Interviewer: Which surface of the target does this binder cover?

Designer: A largely hydrophobic face, edged with charged residues, on the helices of Mediator of RNA polymerase II transcription subunit 22 from Bdelloidea. The 69-residue minibinder lays two helices against it. All structures and outcomes here are computed, not measured.

Interviewer: The target sequence is: MDNRNRTTNVKGAAFHKQAKDNLQSILDNFMAIITLIRVEEIQPNQIKDQLPRLLTNTTDDFEMRVRAYNMVRAFESLLKLVSDLKDQAVLYDFRAINDAVKAQRQRFKNQQSDLDTKLISLRDRLALEMVKFEDEYANKSAFKTFKD

The starting binder, our first reference, is: SRKELFDRLTKELFKEWRKVLKALEKEDDAMAIDDNNSDTQRLRLKRANEFEDAILNFAAAAGKVVALD

Structure prediction before any mutation:
Amino acid sequence: MDNRNRTTNVKGAAFHKQAKDNLQSILDNFMAIITLIRVEEIQPNQIKDQLPRLLTNTTDDFEMRVRAYNMVRAFESLLKLVSDLKDQAVLYDFRAINDAVKAQRQRFKNQQSDLDTKLISLRDRLALEMVKFEDEYANKSAFKTFKD
Amino acid sequence: SRKELFDRLTKELFKEWRKVLKALEKEDDAMAIDDNNSDTQRLRLKRANEFEDAILNFAAAAGKVVALD
């Protein structure tokens, strides 16, 4: 979209949407990586067949690498968006940008609150699942020592 | 312990995430200022730089959690 001089309202809306989309992508990919790490660590002895376990580990390693790569790409896109925002500030027509930002501010604050609520909920659920898996693992393995 | 380190790094990550959201909000607020003078332009650039820094700090925190694997 090459509309820096004309559609500052549209460019402001596009920036906020792209920033939120990239942040959501980062969050989604990160949570996927954390889930893969947690499953591997908490249930090491439930898949003891050598061949299926080797195939599962290889697939999980590949997915984590793809997810990490996606995160890096999203971070790069976000930094590029910020660079574009700085260029807009230098190009100097902030009155139109101010109007667009005012219109988007309320929507963005609502979306930020929603994302923050979802992140806190996911953090709390992950903490609960980690505690549950640690308890189940300790109870299931009578011969294993608890915690290093 | 690894679990204790994971919990600490995860708490740091959520702290950095909230900083990213706050930095984006401050950028929006700076862009909403009606006066268009050199001080306002300087503030907007400052907020954009702070948003960029918050993004980089969050990326570093995420990297620490992933590297724990």

Each candidate is built on the reference, the best design so far. Binder D34 forms a salt bridge with target K102, and D69 touches target I37. How should D34E with D69S rank?

Designer: Above the reference in predicted binding, so both substitutions carry forward. The pose shifts, E34 has no steady partner, and S69 still touches target I37. These loop contacts don't explain the gain.

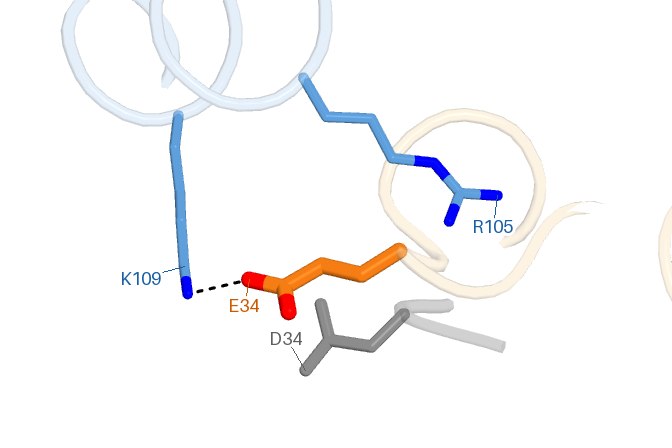
D34E, with the old binder overlaid on the new pose, the old side chain gray, the new one orange, and target R105 and K109 blue. In every panel, a dashed line is a polar contact in that particular model; the discussion ignores those that don't recur across predictions.

Interviewer: In the binder's second helix, R44 has no steady contact, while F58 rests against target I26 and F75. Would R44T with F58P bind less well?

Designer: Yes, far less well by prediction, and no reliable pose emerges. Proline probably disrupts the helix while removing an aromatic contact, though the two substitutions aren't separated.

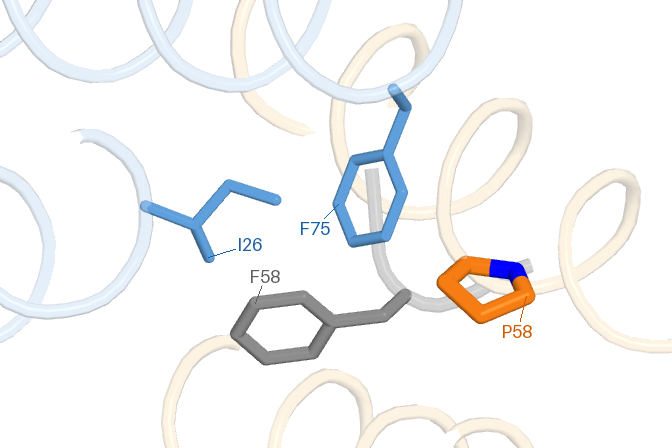
F58P with target I26 and F75.

Interviewer: Binder V20, in the first helix, touches target L23, and N49 hydrogen-bonds to target K86. Should I worry that V20Y with N49Y might wreck binding?

Designer: Yes, binding is predicted to worsen greatly. The binder can't be placed with confidence. Tyrosine may be too large for the valine's space, or the hydrogen bond may be missed.

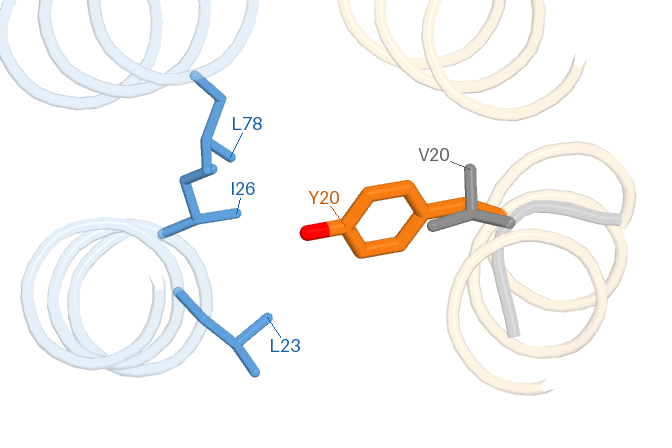
V20Y with target L23, I26 and L78.

Interviewer: Where does R44I alone rank, replacing that unpartnered binder arginine?

Designer: Above the reference, the prediction says, so it becomes the new one. I44 now meets target L85. A compact hydrophobic side chain likely covers that leucine better than a flexible, charged one.

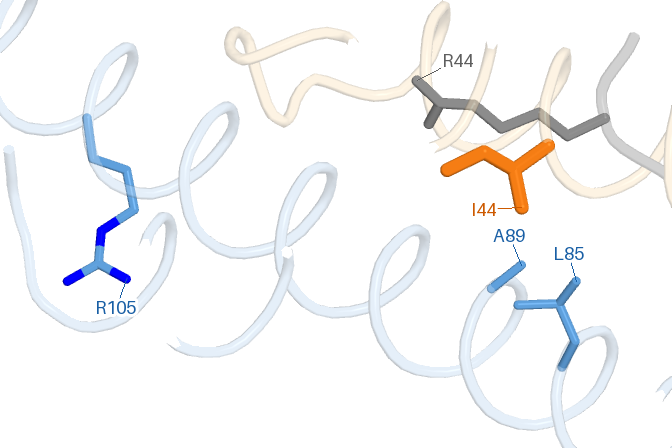
R44I with target L85, A89 and R105.

Interviewer: Binder A48 lies against target K86, and F58 against target I26 and F75. Would A48W with F58M weaken binding?

Designer: Yes, severely, as modelled. W48 reaches target F15, V82, L85 and K86, while M58 keeps only target F75. The pose shifts, and binder E27 and D28 lose target L85 and H16. Tryptophan may be wedging the surfaces apart despite its extra contacts.

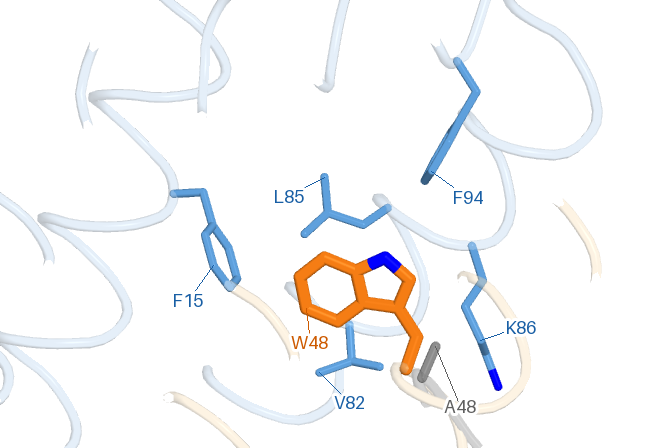
A48W with target F15, V82, L85, K86 and F94, the old binder overlaid on the new pose.

Interviewer: Binder F6 touches target I34, and V65 touches target F30. Is F6I with V65A cause for worry?

Designer: No, it seems to leave predicted binding alone, and the reference stays. I6 meets target I37, A65 still reaches target F30, and binder R2 and D7 gain salt bridges to target E41 and R38. Those may offset the smaller side chains.

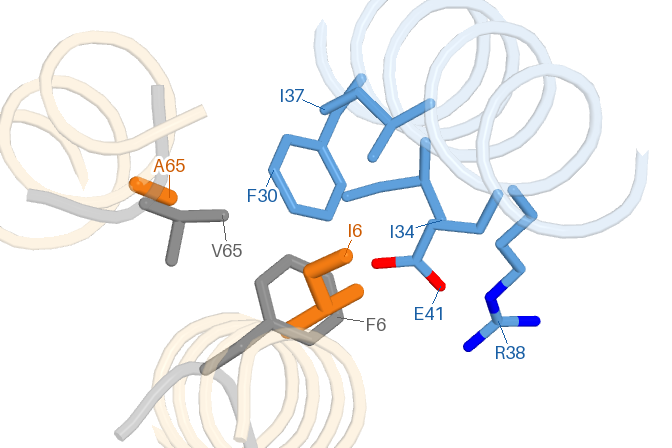
F6I and V65A with target F30, I34, I37, R38 and E41.

Interviewer: Binder M31 nestles against target G12, F15 and L85, and E52 forms a salt bridge with target K86. How does M31F with E52P rank?

Designer: Far below the reference in computed binding, with no dependable pose. Proline in mid-helix is a likely cause, since it removes a backbone hydrogen bond along with the charge. The rigid phenylalanine could also crowd its site.

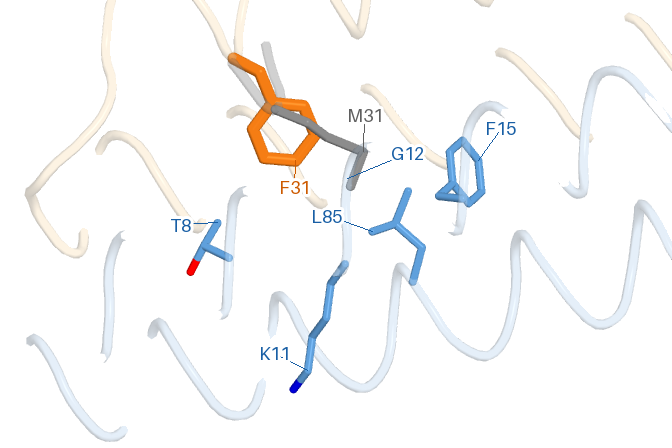
M31F overlaid on the earlier pose, with target T8, K11, G12, F15 and L85.

Interviewer: Binder V20 contacts target L23, and I44 contacts target L85. Would V20Y with I44Y bind less well?

Designer: Yes, it is expected to bind far less well, and its placement is uncertain. Both candidates containing V20Y fare this way, which suggests limited room there, although neither isolates it.

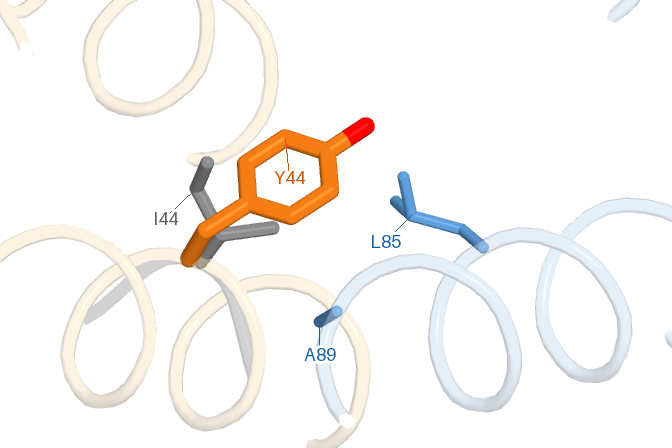
I44Y overlaid on the earlier pose, with target L85 and A89.

Interviewer: Binder L21 only grazes target L23, while E52 pairs with target K86. Should L21K with E52I worry me?

Designer: Yes, predicted binding falls sharply. K21 finds no steady partner, and I52 trades the salt bridge for target L79 and V82, while binder I55 and L56 lose that same L79. The new packing apparently can't make up for these losses, and the lysine may add a cost.

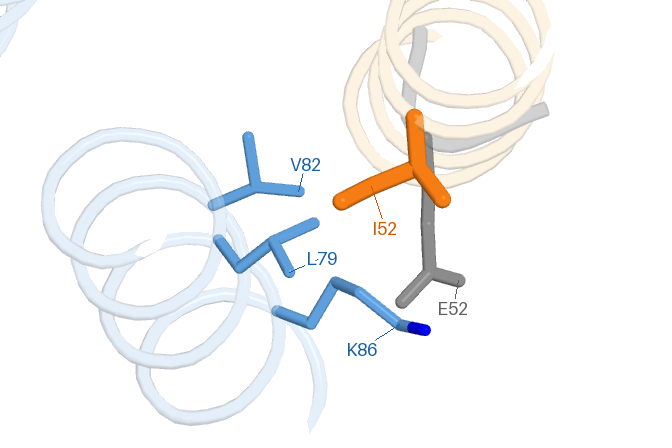
E52I with target L79, V82 and K86.

Interviewer: Binder E27 and M31 both lie against target F15 and L85, with M31 also at target G12. Where does E27Y with M31I stand?

Designer: Far below the reference, by prediction. In a shifted pose, Y27 keeps only target L85, I31 moves to target V101, and binder I44 loses its contact. A bulky ring and a branched side chain may fit this patch worse than two flexible chains.

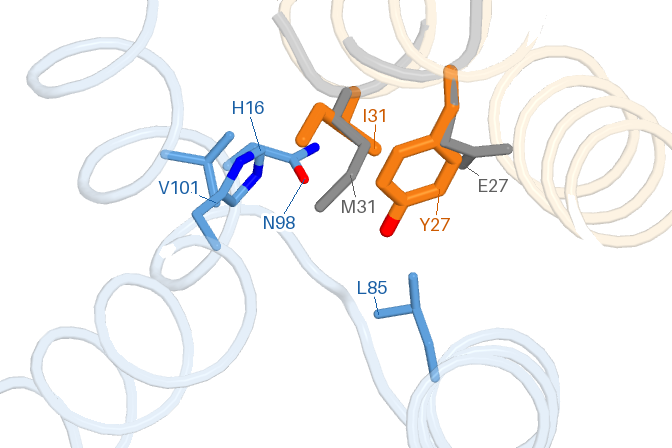
M31I and E27Y with target H16, L85, N98 and V101, the old binder overlaid on the new pose.

Interviewer: Take that same binder E27, plus A59, which sits on target F75. Would E27W with A59G bind less well?

Designer: Yes, much less well, as computed. W27 touches target F15, V82 and L85, but G59 hardly reaches target F75. The pose shifts, and binder W17, V20 and L24 lose contacts. Tryptophan may displace the first helix, and glycine may loosen the second.

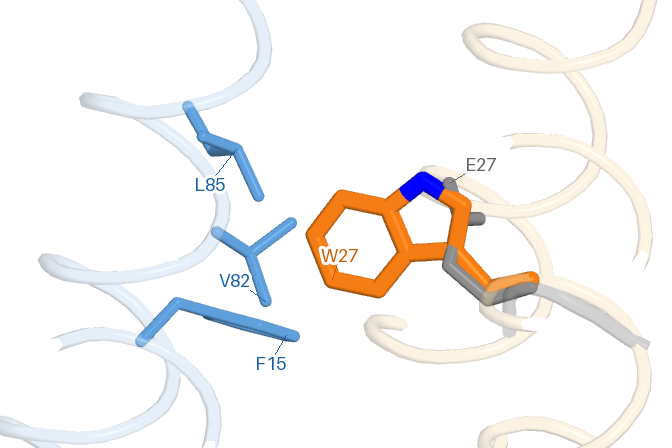
E27W with target F15, V82 and L85, the old binder overlaid on the new pose.

Interviewer: Binder W17 covers target L23 and L27, and E52 has its bridge to target K86. I'm worried W17M with E52W might spoil binding. Should I be?

Designer: Yes, a large loss is predicted. M17 keeps only target L27, W52 lies on target L79, V82 and S83, and binder I55 loses target F75. Every candidate replacing E52 has fared badly, which points to the salt bridge, though each carries another substitution.

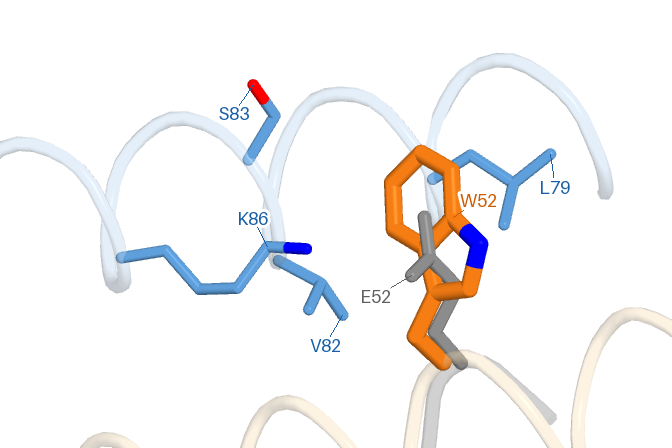
E52W with target L79, V82, S83 and K86.

Interviewer: Binder S38 just brushes target D93 and A96, and F58 contacts target I26 and F75. How should S38D with F58I rank?

Designer: Below the reference in predicted binding. The pose shifts, D38 has no stable contact, and I58 holds only target F75. Like methionine, isoleucine seems unable to span what the ring does. Aspartate might also be repelled by target D93.

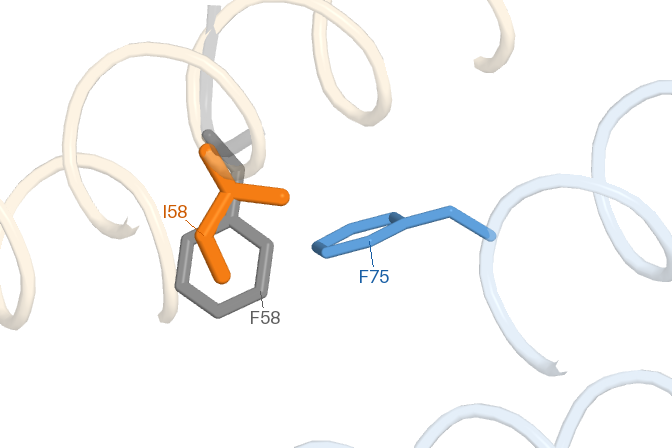
F58I with target F75, the old binder overlaid on the new pose.

Interviewer: Binder M31 touches target G12, F15 and L85, and N49 hydrogen-bonds to target K86. Would M31L with N49D bind less well?

Designer: No, about as well by prediction, so the reference is unchanged. L31 keeps target F15 and L85, and D49 forms a salt bridge with target K86. The pose shifts, parting binder I44 from target L85 and bringing binder R18 near the like-charged target R123. Gains and losses may cancel.

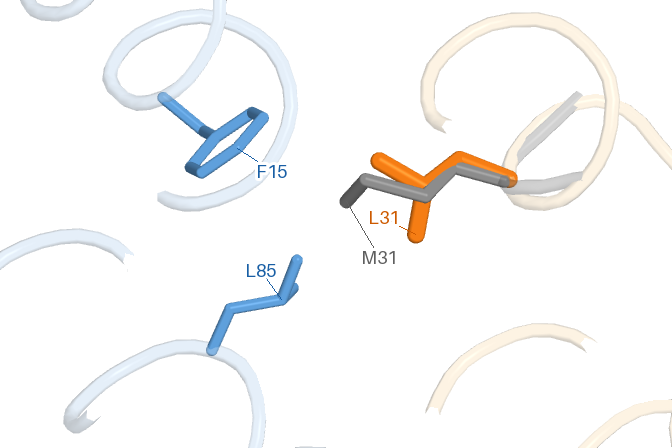
M31L with target F15 and L85, the old binder overlaid on the new pose.

Interviewer: Need I worry about E27L alone, where the binder's glutamate lies on target F15 and L85?

Designer: No, modelled binding is about the same, and the reference stands. Leucine keeps both contacts, and binder A62 gains target F30. Position 27 probably contributes through its carbon chain more than its charge.

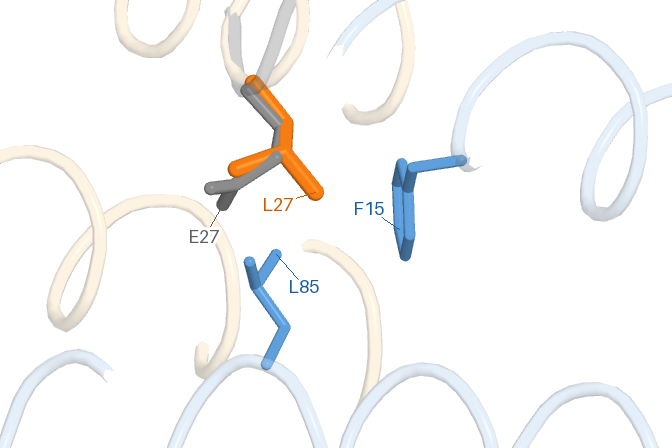
E27L with target F15 and L85.

Interviewer: Binder W17 rests on target L23 and L27, while V66 scarcely reaches target I33. Where does W17H with V66Y rank?

Designer: Above the reference in predicted binding, and both substitutions carry forward. H17 retains target L27, and Y66 settles against target A68. Binder K3 gains a salt bridge to target E41, while binder T10 and L24 pick up target F30 and F15. Tyrosine may extend the interface and histidine may let the first helix settle, but neither can take sole credit.

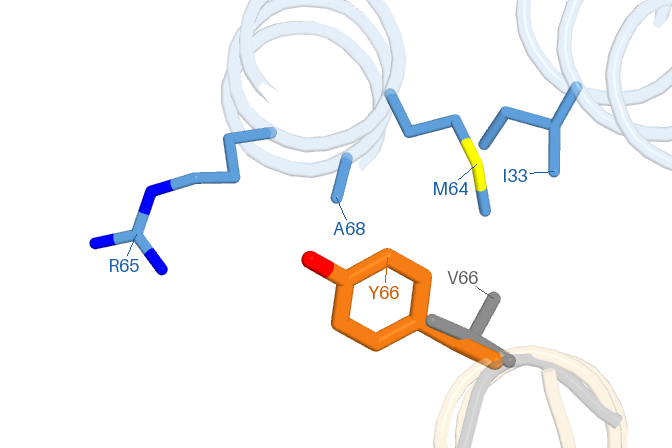
V66Y with target I33, M64, R65 and A68.

Interviewer: Binder L24 now touches target F15, A19 and K20, and I44 touches target L85. Would L24M with I44R bind less well?

Designer: Yes, less well, as predicted. M24 exchanges target F15 for target L23, and R44 only skims target A89. Binder E27 and M31 also lose target F15. The drop fits the earlier preference for isoleucine at 44, though methionine may contribute.

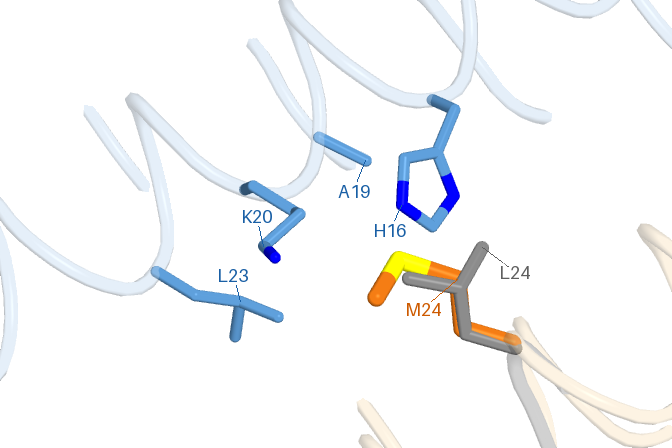
L24M with target H16, A19, K20 and L23, the old binder overlaid on the new pose.

Interviewer: Binder K3 pairs with target E41, and A48 lies against target K86. Should I be worried about K3R with A48I?

Designer: Yes, binding is predicted to be far weaker. The pose shifts, R3 moves to target M130 and E134, and I48 contacts target L85 and K86. Binder E27 and M31 lose target F15. As with tryptophan, bulk at 48 may push the binder out of place, though the arginine could share the blame.

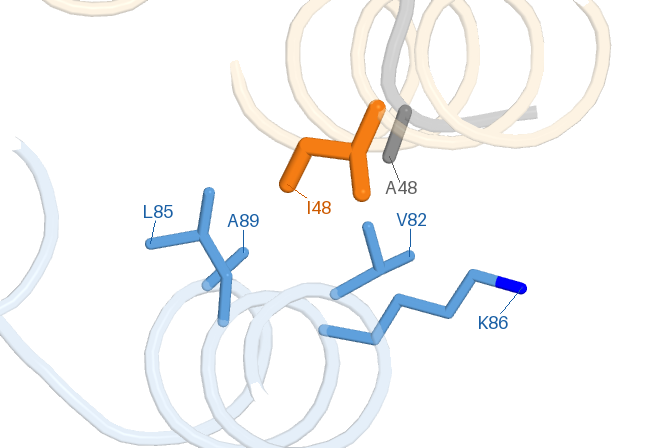
A48I with target V82, L85, K86 and A89, the old binder overlaid on the new pose.

Interviewer: Which design is best overall?

Designer: The one carrying W17H, D34E, R44I, V66Y and D69S. It is predicted to bind far better than the start, with a confidently modelled interface. Its sequence is: SRKELFDRLTKELFKEHRKVLKALEKEDDAMAIEDNNSDTQRLILKRANEFEDAILNFAAAAGKVYALS

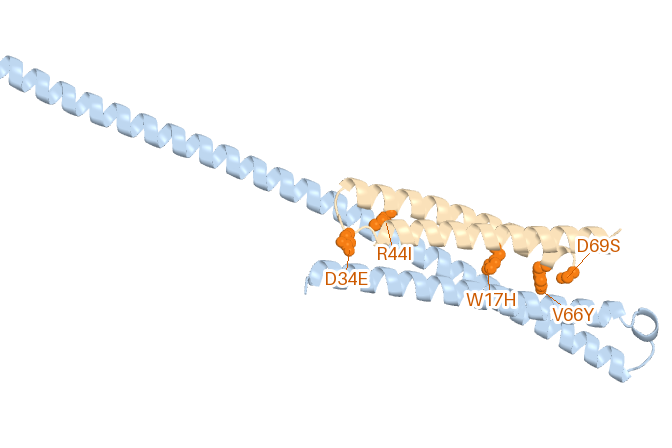
The whole final complex, with the target pale blue, the binder pale orange, and side chains that differ from the start as orange spheres.

Interviewer: So what does this target want from a binder?

Designer: The predictions favor two intact helices with closely fitted, mostly hydrophobic faces. On the first, binder T10, L13 and F14 gather around target F30, H17 meets target L27, and a modest V20 meets target L23. Binder L24, E27 and M31 cover target F15, and leucine is tolerated at 27 or 31.

On the second, they favor isoleucine at 44 against target L85, the only gain traced to a single substitution. They also favor a small residue at 48, glutamate at 52 pairing with target K86, and phenylalanine at 58 spanning target I26 and F75. Binder F51, I55 and L56 fill the hydrophobic stretch between them. Tyrosine at 66 is favored together with histidine at 17.

The predictions argue against proline or glycine within the second helix, large rings at binder positions 20 and 27, bulk at 48, and trading the salt bridge at 52 for hydrophobic contact. These cautions are inferred from paired substitutions, but together they suggest that a side chain touching more of the target helps little if it displaces its neighbours.